A phenylalanine sits midway along a strand of our target, with a methionine on one side and a pair of glutamates on the other. That strand, a nearby helix and the loop after it form the core of the site we are looking at, on a YokE-like PH domain-containing protein from Bacillus.

Here is the target: MNTLLTEAKHMLHYDEIIISSIKCSLETFQYRGAARPGVLILTNQKLFFYGPNMLGKAMFEEYSYHEISTIKEQKNLFGTKISILYGTEWVKFKYIQSSNPEAFVEKVREKILLSK

And here is the starting nanobody: QVQLQESGGGLVQAGGSLRLSCAASGNIFSILKMGWYRQAPGKEREFVAGIDSDGSTKYADSVKGRFTISRDNAKNTVYLQMNSLKPEDTAVYYCAVALRELTRRRRGYVYWGQGTQVTVSS

Predicted starting complex, target first:
């Protein structure tokens, strides 16, 4: 499929290449447990999240590698959570749909290191 | 909140031309990208053409040389000039506009139009 990835490509620059992607949910409001399903995409230029079109509006967040101080992977009984510290805020991704989320996280760490 | 108004669709004979317009209005802070997508019955939505804020353009291979995308930044409007139309171009055409949120700069939205029908008859 994926219509989701086709729509997400609208956010790519001309020379930007997708390196890896995982389906997950972006936590949008901690107190209510709200999360937006979508795709987290690692490119040669940025990490970004794309939440599919709902009611005529899709949502995205972009994370420049040099603004990410750390990325964490946390496992529990119900799956894996990935968190990044972006500026002064934690950004959390849950319900990870990947057989090897560790590989995705390590690729992001590599990009963070190269950006410093 | 942002609204998109698409216009210019219709019925045209093969070899003819149409010009689509999509005007974005409302609380617009920063338009990053504007583009056109299309979806024929029973098929997945596909990219047609896009234009970045610096004027750079991108086209699907199937429309290169026949379609031209342009934008009027003062009017927040994107146009698609469609020449040498073929029956295969028959689809609902959707405008997409990406905007950055005013206060949380890492967040933004892609607004999708309701679509305008283009029908190319033999």
């Amino acid at each position: 499929m994926n219509t989701l990835l086709t729509e997400a490509k609208h956010m790519l620059h001309y020379d930007e290449i997708i390196i890896s992607s995982i389906k997950c949910s972006l936590e949008t409001f901690q107190y209510r447990g709200a999360a937006r399903p979508g795709v987290l995409i690692l490119t040669n230029q940025k990490l970004f999240f794309y939440g599919p079109n709902m009611l005529g509006k899709a949502m995205f967040e972009e994370y420049s590698y040099h603004e990410i101080s750390t990325i964490k992977e946390q496992k529990n009984l119900f799956g894996t959570k990935i968190s990044i510290l972006y500026g002064t805020e934690w950004v959390k991704f849950k319900y990870i749909q990947s057989s090897n989320p560790e590989a995705f996280v390590e690729k992001v760490r590599e990009k963070i290191l190269l950006s410093k | 909140q942002v609204q998109l108004q698409e216009s210019g669709g219709g019925l045209v004979q093969a070899g003819g031309s149409l010009r689509l317009s999509c005007a974005a209005s409302g609380n617009i802070f920063s338009i990053l990208k504007m583009g056109w997508y299309r979806q024929a019955p029973g098929k997945e939505r596909e990219f047609v053409a896009g234009i970045d804020s610096d004027g750079s353009t991108k086209y699907a291979d199937s429309v290169k040389g026949r379609f031209t995308i342009s934008r009027d930044n003062a009017k927040n409007t994107v146009y698609l000039q469609m020449n040498s139309l073929k029956p295969e171009d028959t689809a609902v055409y959707y405008c997409a506009v990406a905007l950055r949120e005013l206060t949380r700069r890492r967040r933004g939205y892609v607004y999708w139009g309701q679509g305008t029908q283009v029908t190319v008859s033999s």

Every structure and binding outcome you will meet is computed by a prediction model, and none is measured. Numbering runs sequentially along each chain, without an antibody scheme.

At the start, the binder's CDR3 lies along that strand, its R106, G108 and V110 making backbone hydrogen bonds with target E62, F60 and A58. Binder K33 and Y37 meet the helix at target H10. Each step is compared with the best design so far, which I call the baseline.

We begin with G35S in CDR1 and Y109L in CDR3, and computed binding goes down. The serine only grazes target H10, as glycine does, and the leucine still lies against target K57 and M59. Binder Y37, however, loses its hydrogen bond to H10. That may be the cost, but we cannot assign it to either swap.

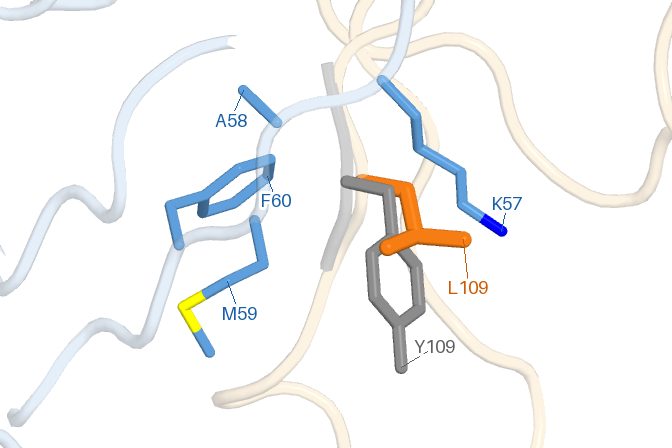
Y109L beside target K57 and M59, with the old side chain gray, the new one orange and target residues blue. The close-ups each come from a single predicted structure, whose polar contacts are dashed; the text follows the consensus of the predictions, so the two can differ.

Next come A96L and Y109W, both in CDR3, and the modelled interaction stays about the same. Leucine keeps alanine's contact with target H10, while tryptophan covers target A58 as well as K57 and M59. There seems to be room for both, with no evident reward, so the baseline stays.

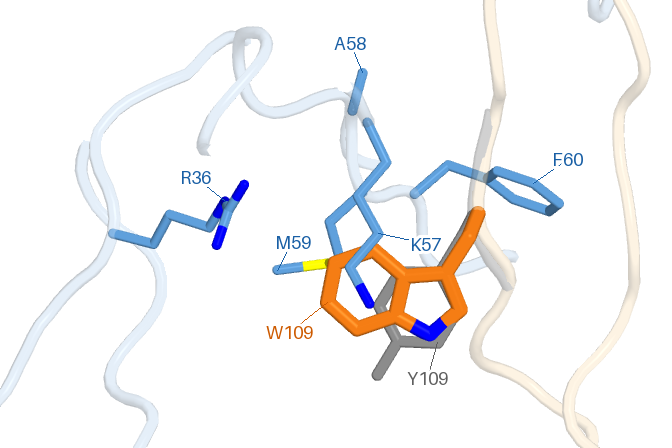
Y109W with target K57, A58 and M59.

With L32F in CDR1 and Y111K in CDR3, the design is predicted to bind more weakly. Phenylalanine meets target F60 just as leucine does. At 111, tyrosine rests against target K57, whereas lysine finds no lasting partner. Trading a ring for a positive charge near another lysine is a plausible cause.

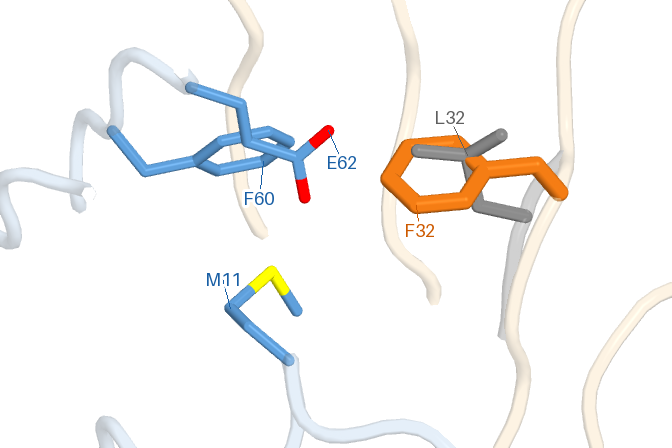
L32F with target M11, F60 and E62.

Now a single swap in CDR3, G108I: the modelled interaction gets weaker. The backbone bond to target F60 survives and the new side chain touches E62, but the binder shifts, and its K33 lets go of target H10, M11 and L12. Making room for a branched side chain apparently disturbs the other side of the interface.

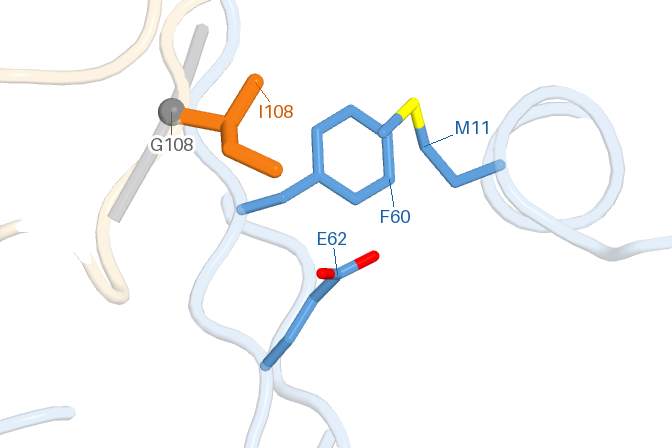
G108I with target M11, F60 and E62.

The next step pairs D54R in CDR2 with L99A in CDR3, and computed binding goes up. The aspartate has no stable contact, but arginine lies against target H13, forms a salt bridge with D15 and hydrogen bonds to Q45. Position 99 only brushes target F60 either way. Elsewhere, binder L32 and K33 gain contacts while Y37 and V110 lose some. The charge reversal is the likelier contributor, though it is never tested alone. Both swaps enter the baseline.

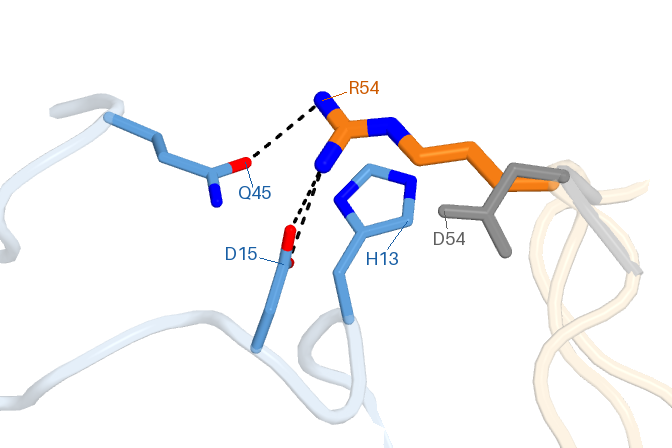
D54R with target H13, D15 and Q45, the old binder laid onto the new pose.

On that design we try S56G in CDR2 and R106N in CDR3, and it is predicted to bind more tightly. Glycine largely withdraws from target Y14. Asparagine gives up arginine's salt bridges to target E61 and E89, but keeps the contact with Y86 and the backbone pairing with E62, and adds a hydrogen bond to that same backbone. Binder R104 now pairs with E61, which may make up for the lost charge. We carry both swaps forward.

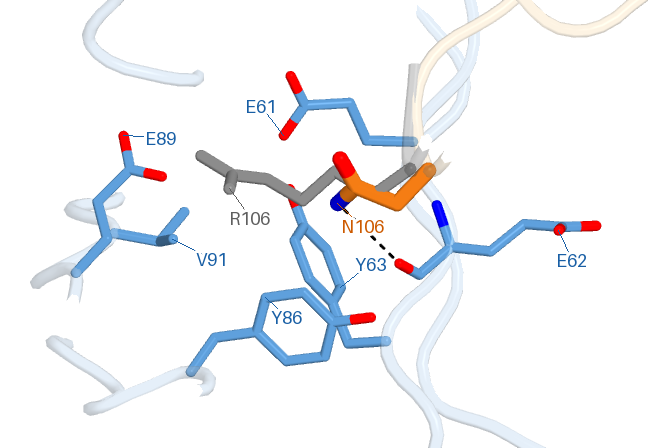
R106N with target E61, E62, Y86 and E89.

Y109F, in CDR3, leaves computed binding essentially unchanged. The ring still rests on target K57 and M59, so the hydroxyl appears dispensable. The baseline keeps its tyrosine.

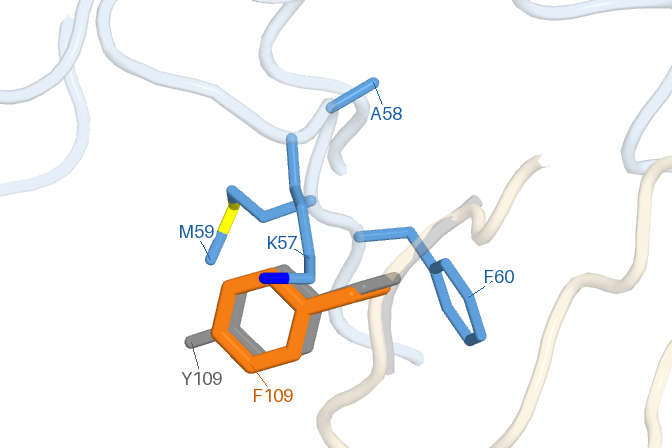
Y109F with target K57 and M59.

Staying in CDR3, we combine R100Y with G108Q, and the modelled interaction gets much weaker. In the baseline, R100 leans on target F60 and forms a salt bridge with E62, while G108 pairs with the F60 backbone. The variant cannot be placed reliably, so I have no new contacts to describe. Lost charge pairing and crowding at 108 are both reasonable suspects.

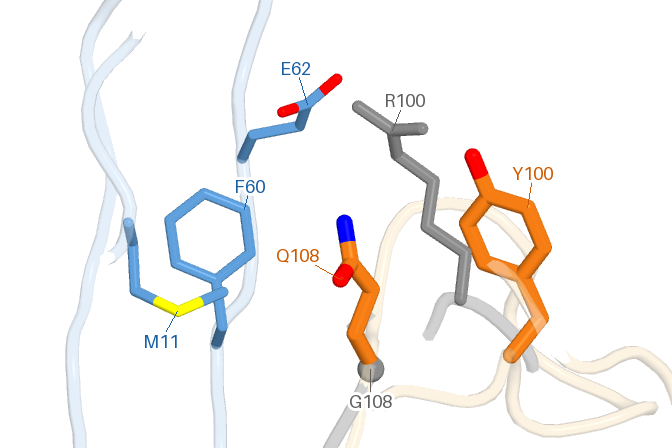
G108Q and R100Y with target M11, F60 and E62.

Then Y109R and V110F, neighbours in CDR3: computed binding goes down sharply. Arginine abandons tyrosine's packing against target K57 and M59 and ends up near target R36, where the like charges probably repel. Phenylalanine retains the contact with target M11 and the backbone bond to A58, but loses valine's packing against A58, so it may share the blame.

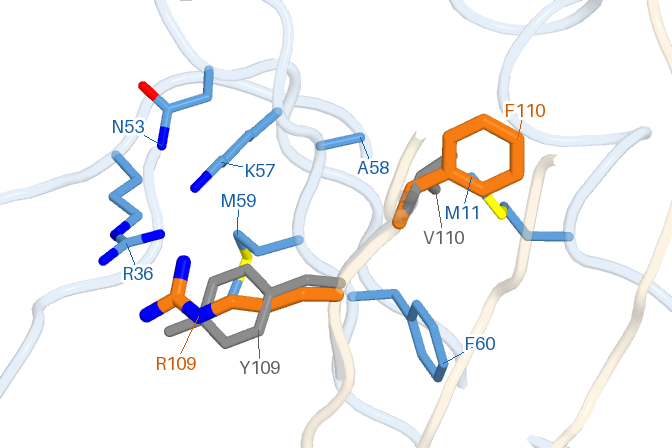
Y109R and V110F with target M11, R36, K57, A58 and M59.

With K58I in CDR2 and R107S in CDR3, the nanobody is predicted to bind more weakly. Isoleucine touches target Y14 as lysine does. Serine still reaches target E61, but without the salt bridge or the contact with M59. Binder K33 and D52 also stop packing against Y14, although D52 gains a hydrogen bond to target H13. This step cannot tell us which loss matters.

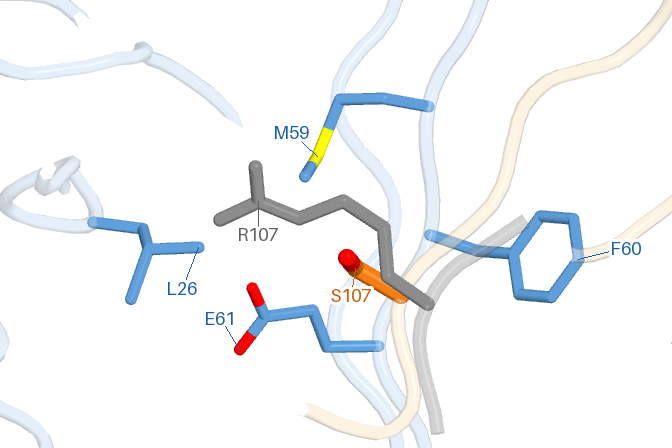
R107S with target M59, F60 and E61.

Now K33F, alone in CDR1, and the modelled interaction gets stronger. Lysine hydrogen bonds to the backbone of target H10 and L12; phenylalanine gives up those bonds and keeps just the packing against H10 and M11. Around it, binder L32 reaches target F48, Y37 hydrogen bonds to H10, and K58 to the K9 backbone, while packing against target Y14 recedes. My reading is that a ring suits this histidine and methionine surface, costs less to bury than a charge, and lets its neighbours settle. This becomes the baseline.

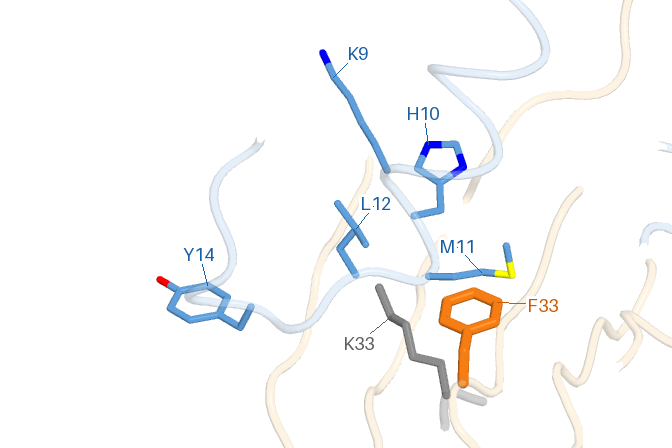
K33F with target H10, M11, L12 and Y14.

In CDR2, D52Y sends computed binding down. Aspartate sits against target H13 and hydrogen bonds to the Y14 backbone. Tyrosine bonds to the H10 backbone instead and spreads over H10, L12 and H13, while binder K58 loses its bond to the L12 backbone. The extra packing seems not to repay the disrupted polar contacts.

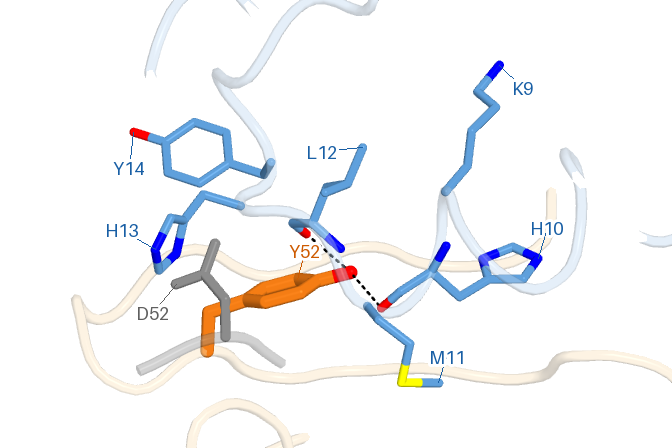
D52Y with target H10, L12, H13 and Y14.

Take L32W in CDR1 with Y111Q in CDR3, and the design is predicted to bind far more weakly. Tryptophan keeps target F48 and F60 but exchanges E62 for K46. Glutamine replaces ring packing against target K57 with a hydrogen bond, and binder Y37 loses its bond to H10. Bulk at 32 and the missing ring at 111 may both hurt, though the contacts hardly explain so large a drop.

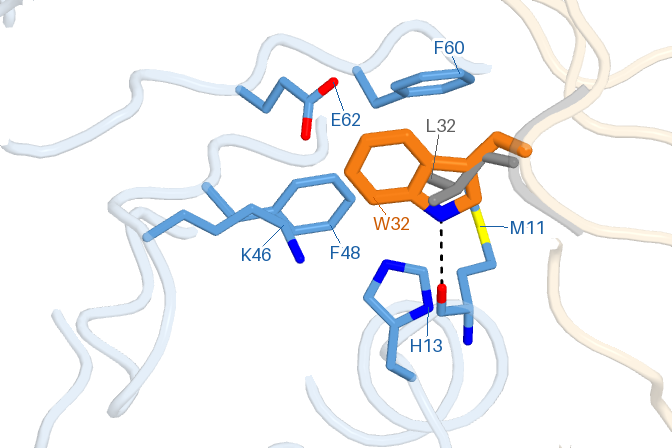
L32W with target K46, F48, F60 and E62.

S53P, in CDR2, leaves the modelled interaction about where it is. Serine and proline both only skim target H13, so there is apparently little to lose.

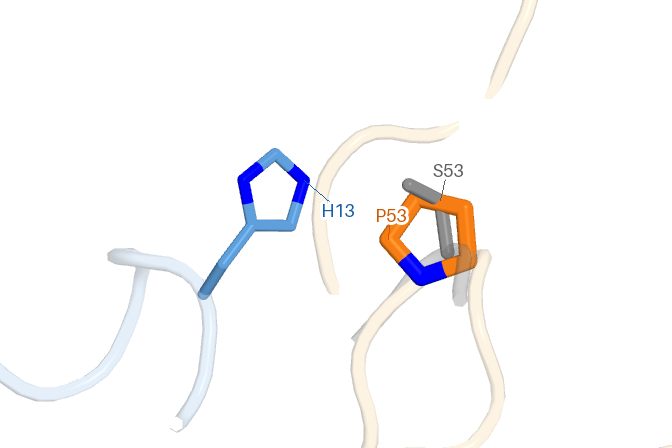
S53P beside target H13.

At the same position, with S53D, computed binding again holds level. Aspartate makes a hydrogen bond to target H13, and binder Y37 gains packing against H10. The new bond may simply replace one to water. Serine stays in the baseline.

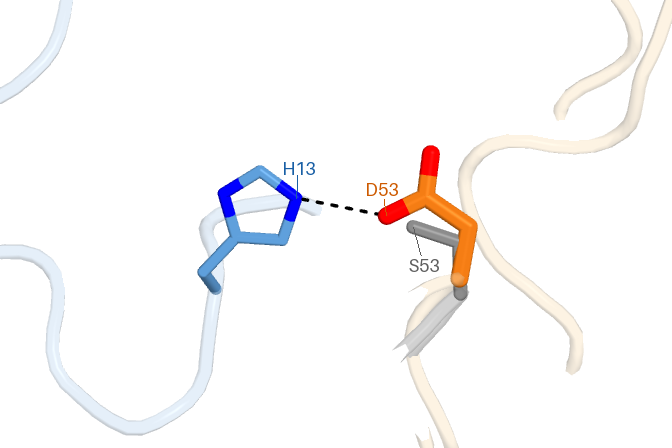
S53D beside target H13.

Back in CDR3, R107G is predicted to bind about as tightly as the baseline. Arginine's packing against target M59 and its salt bridge with E61 both vanish, and glycine scarcely reaches the strand. So this side chain appears to contribute little, which warns us against blaming that salt bridge for the earlier K58I and R107S result. The swap is not kept.

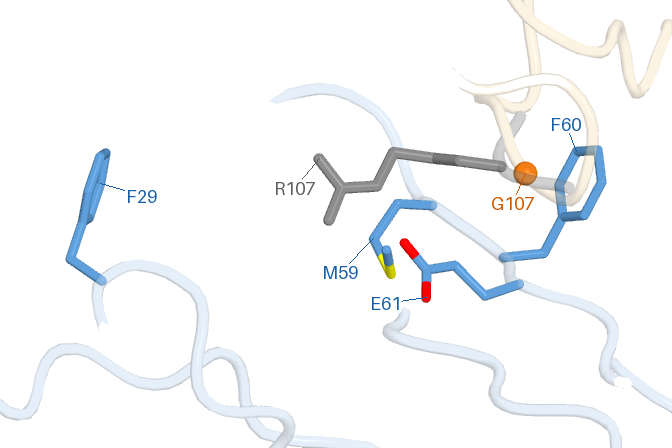
R107G with target M59, F60 and E61.

D52E in CDR2 and V110I in CDR3 each add a carbon, and the modelled interaction is much the same. Glutamate keeps the bond to the target Y14 backbone and adds one to H13, while isoleucine keeps valine's contacts and reaches target Y50. Binder Y37 and K58 lose hydrogen bonds to target H10 and L12, perhaps cancelling the gains. The baseline stands.

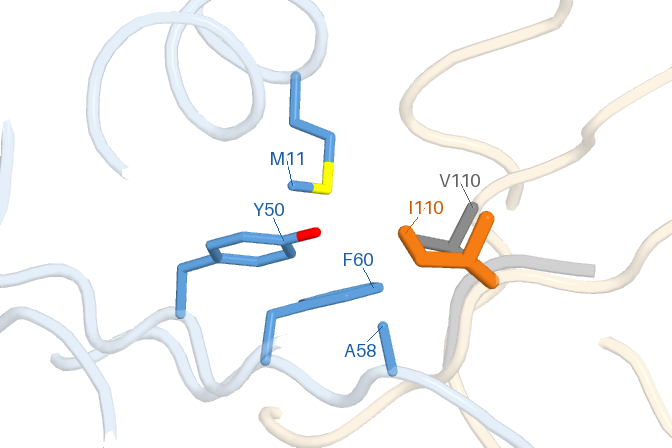
V110I with target M11, Y50 and A58.

With L32M in CDR1 and V110G in CDR3, computed binding goes down. Methionine holds target F60 but loses F48 and E62. Glycine preserves the backbone bond to target A58, yet has no side chain to set against M11, which binder F33 also leaves. Several binder residues gain contact with target Y14, but that apparently cannot replace the thinned hydrophobic packing.

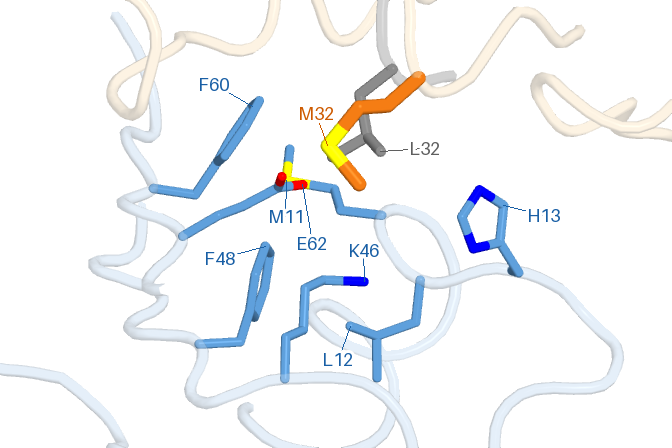
L32M with target F48, F60 and E62.

The best design overall therefore carries K33F, D54R, S56G, L99A and R106N, and is predicted to bind far more tightly than the start, with a confidently modelled interface.

Here is its sequence: QVQLQESGGGLVQAGGSLRLSCAASGNIFSILFMGWYRQAPGKEREFVAGIDSRGGTKYADSVKGRFTISRDNAKNTVYLQMNSLKPEDTAVYYCAVAARELTRRNRGYVYWGQGTQVTVSS

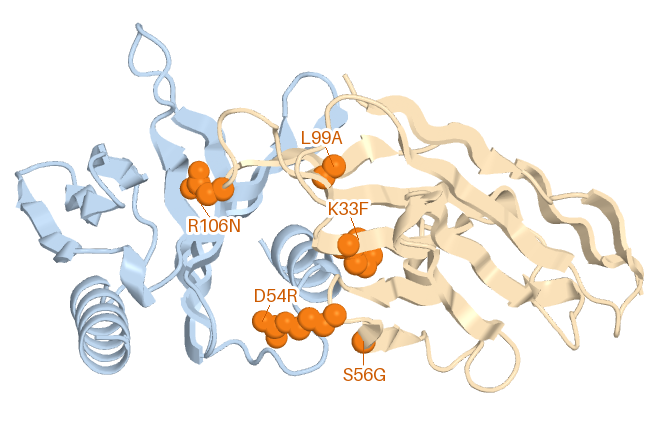
The whole final complex, target pale blue and binder pale orange, with side chains that differ from the start as orange spheres.

So what does this target want? The predictions favor a CDR3 that pairs with the target strand through the backbone at 106, 108 and 110, with glycine at 108 and arginines at 100 and 104 facing the target's glutamates. They favor hydrophobic cover over target H10, M11, F48 and F60: leucine at 32, valine or isoleucine at 110, and phenylalanine at 33, the one gain traced to a single swap. Along the target loop from H13 to D15, they favor an acidic residue at 52 and probably arginine at 54, and beside target K57, aromatic rings at 109 and 111. Binder positions 53 and 107 look forgiving.

The predictions argue against bulk at 108 and tyrosine at 52. With the caution that these come only from paired swaps, they also argue against large rings at 32, a positive charge at 109 near target R36, and stripping the side chain from 110.